# Mutations in a minibinder against a YlbF family regulator

The target was a YlbF family regulator from Clostridiaceae.

Target sequence: MNIYDKFNELAAELKIHPDVVAFREAALKIQADETKSKMLEDFRKIQIAAYTESMDTGKVTDETTEKMQNFASVIQTNPDINEYLQAEVRFSILFEDMMKIINDAVGVDVIGAGK

Starting binder sequence: SEQEALQAVLQERNEFFKRGGSLEDGEELARRARRYIREGDLSEEMRIEMHFYVRLFIADVRRRQ

This is the structural model for those sequences.
């Protein structure tokens, strides 16, 4: 069996993996709904603001803290957004674990491929 | 508390960049954080928030290399 057969076997397993299926199905629901897509986009902006403020000044402003609290309520009342965010966490962890295994096997980075 | 854990994550990020940590160190820190998020006793809201901050952190680390 050549290495491309192994790639295809891995892809076949990923396609049916519960965390991948859950992420794909949740993502398609959000993408099909412009209102929910906008809500998620707004949540990302709030998260980025909190991350940036804490790095720049050492704390998160009261305004951004309030926005984070308000969005927690949105998650509780919107199961599609909640489902997407939970699935994204599980998928991302799976994906990063897979990439670590592959990268460790290669053992080097492409020289000059940069930043 | 969960808020204290979140503050500790953000403080560890600031300390990492202040000391000029390497790409390899940043990748390892992100892996430990992801393991904690997966295995730790956290509310789902905190898992989501911490995970996104870890994603931003590792993107910053990779961008600076």

All structures and binding effects here were computed rather than measured, and may be mistaken.

1. R34→G/F52→V lowered predicted affinity, so the starting design was kept. R34, on binder helix 2, had rested against the target's I93 and E96, and F52, on helix 3, against its R44, Q47 and I48. The variant could not be placed reliably on the target. Shrinking these side chains probably removed useful packing, though neither mutation was tested alone.

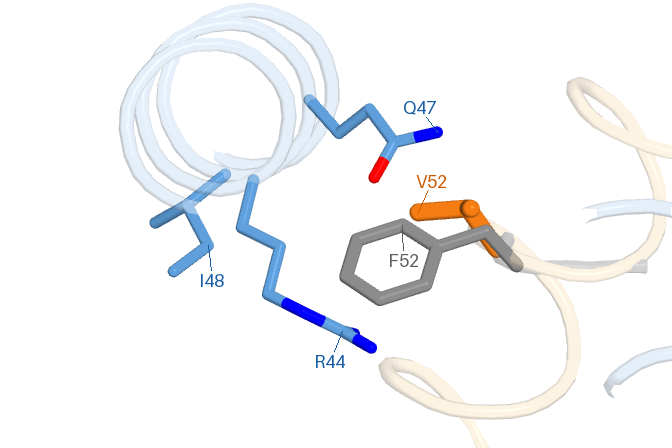
F52→V beside target R44, Q47 and I48, with the old side chain in gray, the new one in orange and target residues in blue. In every panel, a dashed line is a polar contact in that particular model; only those that persist from model to model count as bonds in the text.

2. R31→Q left computed binding about level and was not kept. On helix 2, the arginine had lain against the target's K100, bringing like charges together. Glutamine preserved the contact without the charge, but any relief of repulsion was apparently too small to matter here.

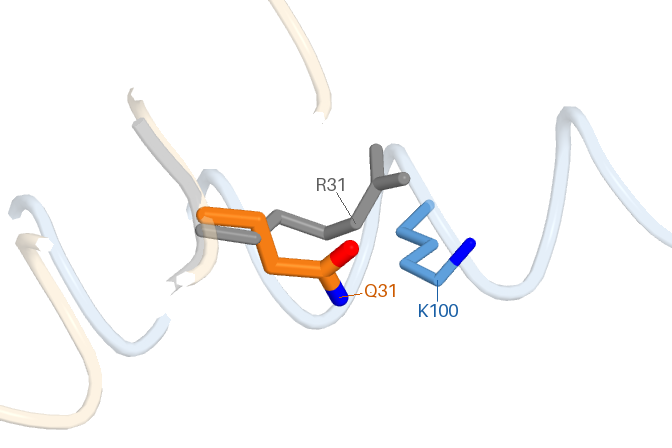
R31→Q next to target K100.

3. With E49→T/Y53→F, computed binding went up, making this the best design so far. On helix 3, E49 had leaned on target M68, whereas threonine only grazed F43, Q47 and M68. The ring at binder position 53 stayed against target Y51 and exchanged A50 for Q47. Removing a charge and a hydroxyl may have suited this largely nonpolar patch.

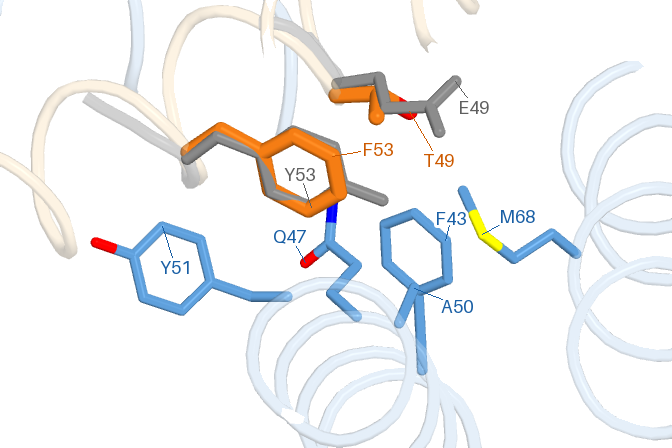
Y53→F and E49→T among target F43, Q47, A50, Y51 and M68.

4. F53→W gave lower predicted affinity, and phenylalanine stayed. It had packed against the target's Q47 and Y51, while tryptophan hydrogen-bonded to Q47 and met A50, Y51 and M68. These richer contacts did not explain the loss; the larger ring may have been harder to accommodate.

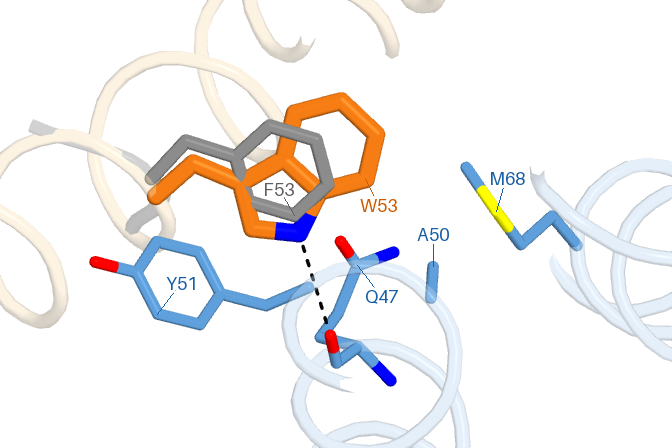
F53→W with target Q47, A50, Y51 and M68.

5. After E45→W/H51→L, predicted affinity was essentially unchanged, and neither mutation was retained. On helix 3, tryptophan added target F43 and M68 to an existing contact with A72, and leucine added target S92 to V89. Binder R62 lost its salt bridge to target E96, possibly offsetting the extra packing.

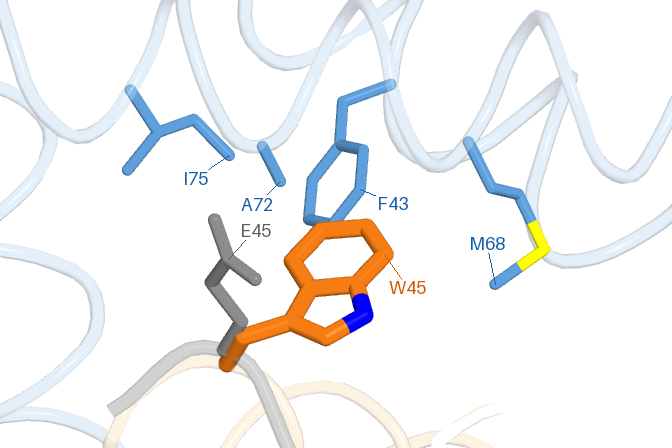
E45→W near target F43, M68, A72 and I75.

6. R13→K/F57→Y sent computed binding sharply down and was discarded. R13, on helix 1, had hydrogen-bonded to the target's S54 and Y51 backbone while lying against Y51 and M55. The backbone of F57, on helix 3, had also bonded to target Y51. No dependable model of the new complex emerged, leaving the cause unresolved.

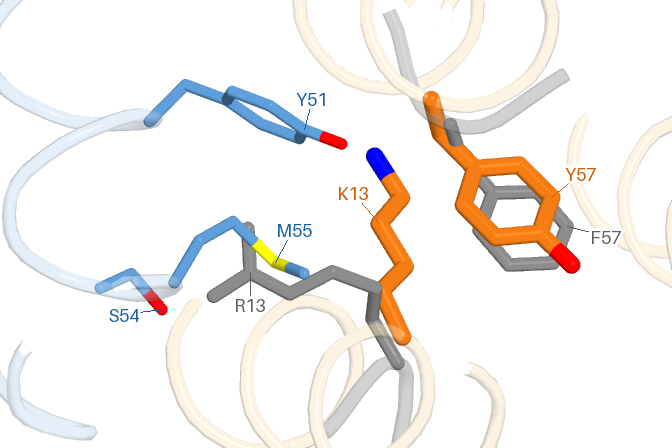
R13→K and F57→Y beside target Y51, S54 and M55.

7. E27→F raised predicted affinity and was carried forward. The glutamate on helix 2 had made no stable contact, but phenylalanine settled against the target's M99, K100 and N103. A ring can cover methionine and the hydrocarbon stem of lysine, which probably explained the gain. Elsewhere, binder E44 and T49 gained hydrogen bonds to target Q86 and Q47, respectively, while binder I48 and L56 lost some packing and R62 its salt bridge.

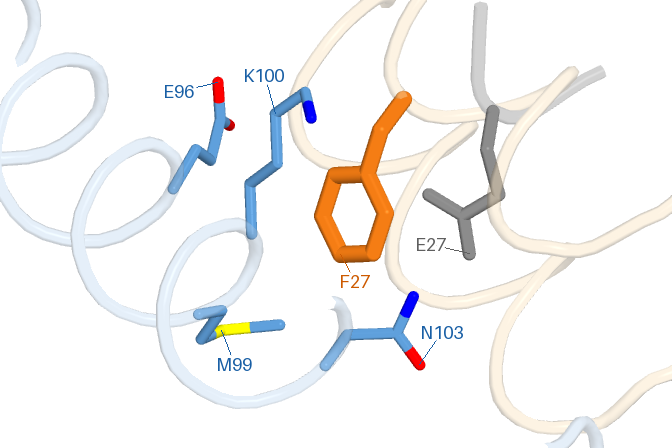
E27→F with target E96, M99, K100 and N103.

8. With N14→R, predicted affinity was far lower, so asparagine remained. On helix 1, N14 had hydrogen-bonded to the backbone of target S54; arginine bonded to the M55 backbone instead and lay against M55 and G58. The binder's neighbouring R13 lost its hold on target Y51 and S54, suggesting that the adjacent arginines interfered with each other.

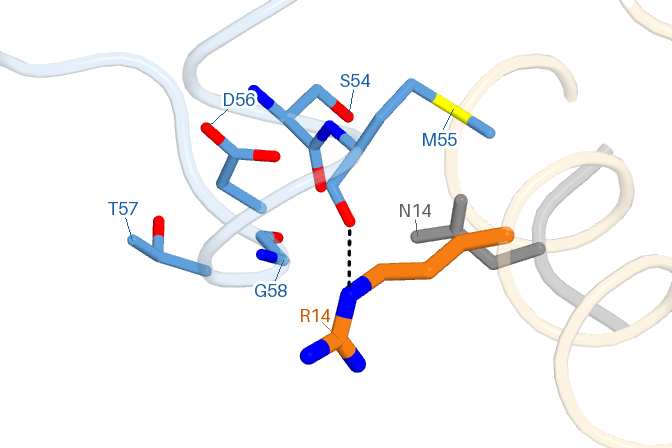
N14→R alongside target S54, M55, D56, T57 and G58.

9. L23→I/R62→Y made little difference to computed binding and was set aside. Position 23, on helix 2, only brushed target N103 and D109 with either side chain. On helix 3, tyrosine sat more fully against target M99 than arginine had. Binder I58 also gained packing there, but F17 lost contact with target M55, and the changes may have balanced out.

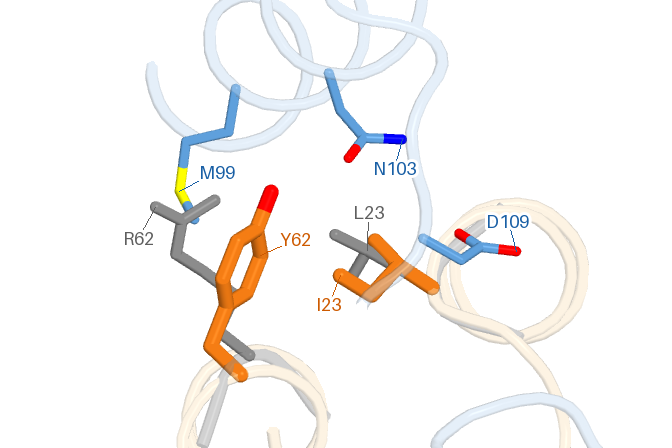
R62→Y and L23→I near target M99, N103 and D109.

10. F27→R/E45→R brought computed binding down and was dropped. R27 formed a salt bridge with target D109 but gave up the ring's packing against M99, K100 and N103. R45 still touched target A72 but lost the I75 contact and the hydrogen bond to Q76. The new charge pair apparently could not compensate for these losses.

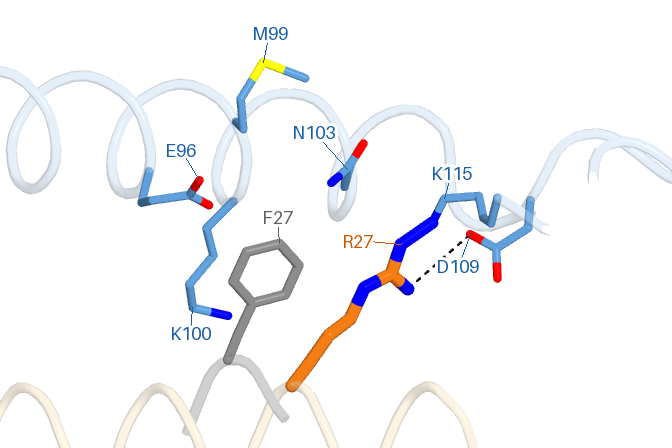
F27→R among target E96, M99, K100, N103, D109 and K115.

11. For R13→V/F53→M, predicted affinity held steady, and the best design so far stood. Valine kept contact with target M55 but lost the hydrogen bonds to Y51 and S54. Methionine covered target Q47 and Y51, though no longer A50. Either the bonds made by R13 were dispensable, or other changes, such as new packing by binder R55 and L56, made up for them.

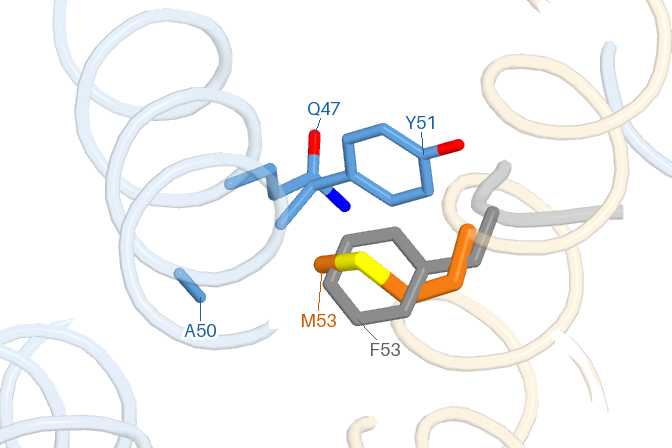
F53→M beside target Q47, A50 and Y51.

12. F17→K/E44→I/F52→Y/R62→E produced much lower predicted affinity and was not adopted. On helix 1, lysine only skimmed target M55, where phenylalanine had packed. On helix 3, I44 traded hydrogen bonds with target N82 and Q86 for contact with I75, Y52 lost target I48, and E62 lost a faint contact with target M99. Several parts of the interface loosened together, so no single mutation could be blamed.

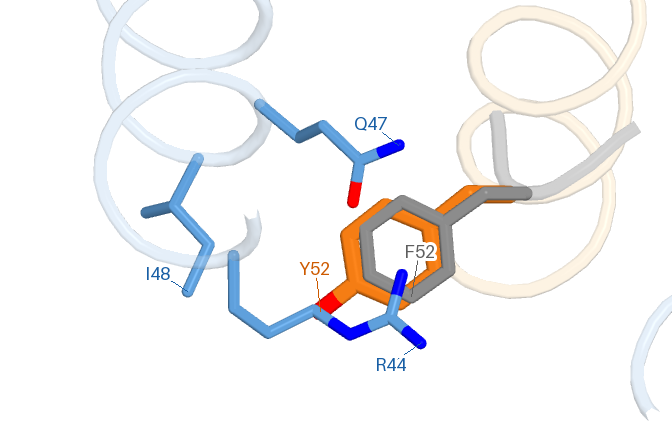
F52→Y with target R44, Q47 and I48.

13. With E45→V, computed binding went down steeply, and glutamate was retained. It had rested against the target's A72 and I75 and hydrogen-bonded to Q76. Valine's side chain cannot make that bond, but the variant's placement was too uncertain to establish a cause.

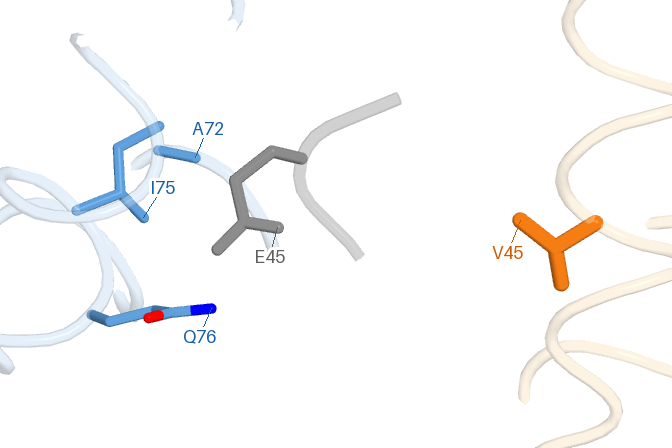
E45→V, laid onto the earlier design's pose, near target A72, I75 and Q76.

14. R31→Q/I58→L gave higher predicted affinity and became the best design so far. Glutamine lay against target K100, whereas R31 had no lasting contact in this background. On helix 3, leucine packed against target E96, which isoleucine had only grazed, and binder R62 regained its salt bridge to that residue. Since R31→Q alone had been neutral in variant 2, leucine or the combination may have been responsible, although the surrounding design had changed.

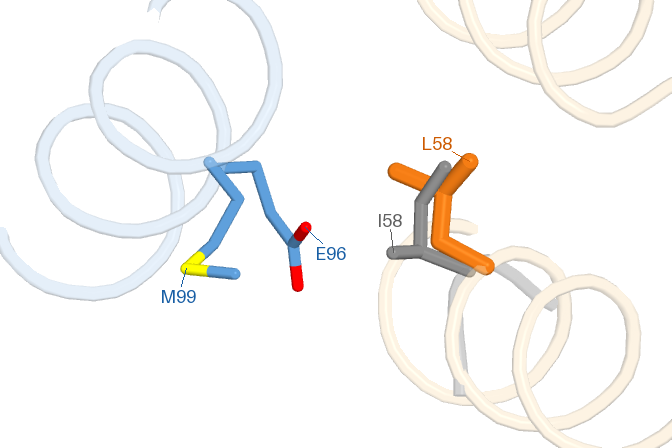
I58→L next to target E96 and M99.

15. L6→M/N14→R took computed binding down, and both mutations were left behind. Position 6, on helix 1, remained marginal, brushing target V60 as well as M68. R14 hydrogen-bonded to the backbones of target S54 and M55, but binder R13 again lost its bonds to target Y51 and S54, as in variant 8.

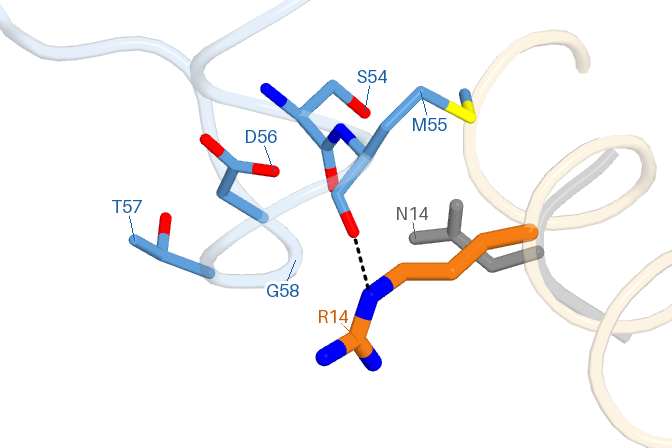
N14→R beside the target stretch from S54 to G58.

16. With R13→Q/N14→R/F17→V/V54→I, computed binding went up, and all four mutations were kept. R14 bonded to the backbones of target S54 and M55 and lay against M55 and G58. Q13 only grazed target Y51 and M55, V17 lost the M55 contact, and I54, on helix 3, came lightly against target E96. Binder E28 also gained a salt bridge to target K100. Arginine at 14 may have become useful once it had no arginine beside it, though no variant isolated that effect.

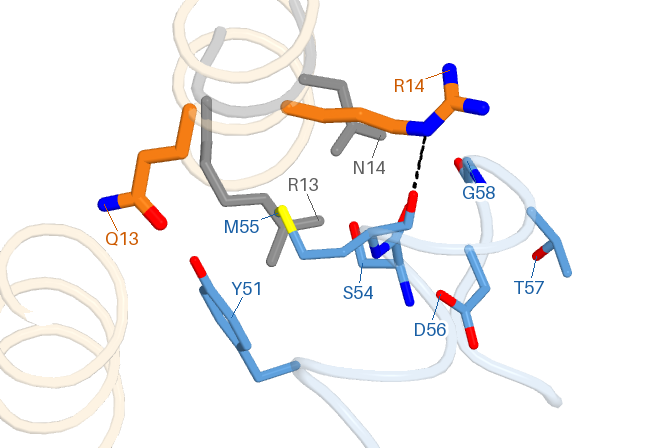
N14→R and R13→Q with target Y51 and the stretch from S54 to G58.

17. E24→S/R32→E/E44→P/E45→V left predicted affinity about where it was and was not carried forward. On helix 2, serine replaced a charge close to target D104 with hydrogen bonds to N103 and D109, while position 32 made no steady contact either way. Proline lost the bond to target Q86, and valine lost that to Q76 but nestled against F43, A72 and I75. Gains at position 24 may have offset these losses, but the contacts did not settle why E45→V was tolerated here and so costly alone.

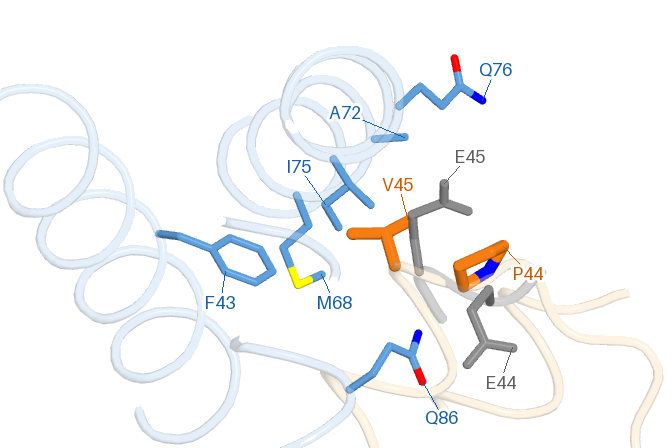
E45→V and E44→P among target F43, M68, A72, I75, Q76 and Q86.

The best design overall was variant 16, with far higher predicted affinity than the start and a confidently modelled interface. It carried R13→Q/N14→R/F17→V/E27→F/R31→Q/E49→T/Y53→F/V54→I/I58→L.

Final binder sequence: SEQEALQAVLQEQREFVKRGGSLEDGFELAQRARRYIREGDLSEEMRITMHFFIRLFLADVRRRQ

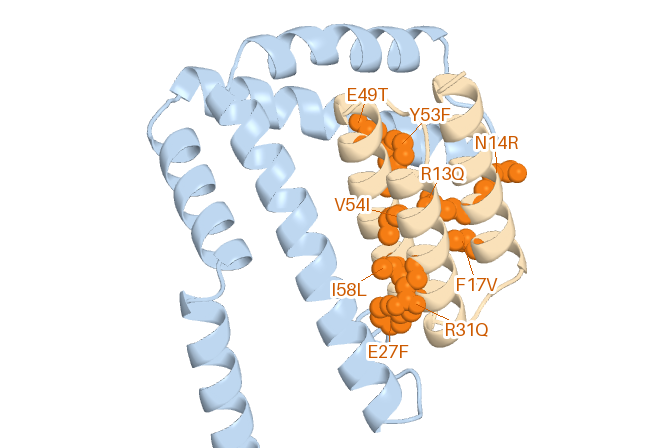
The whole final complex, with the target in pale blue, the binder in pale orange and side chains that differ from the start as orange spheres.

Against this target, the predictions favored a nonpolar core on binder helix 3. F52, F53 and L56 covered the target surface from R44 to Y51, binder I48 met target L85 and Q86, and L58 met target E96. Polar binder residues surrounded this core: E44, E45, T49 and D60 hydrogen-bonded to target Q86, Q76, Q47 and Y51, respectively, and R55 paired with target E88. Several of these positions were never varied, so their support came from modelled contacts alone.

On helix 2, the predictions favored an aromatic ring at 27 against target M99, K100 and N103, the only gain traced to a single mutation. It was accompanied by neutral Q31 and acidic E28 at target K100, and by basic R34 at target E96 and D97. On helix 1, they favored arginine at 14 reaching the target backbone at S54 and M55, but only in a combination that also replaced R13.

Choices to avoid, as predicted, were arginines at both 13 and 14, tryptophan at 53, and valine at 45 on its own. Combinations that replaced F27 or F52 also lowered computed binding, as did R13→K/F57→Y, and added contacts did not reliably bring higher predicted affinity.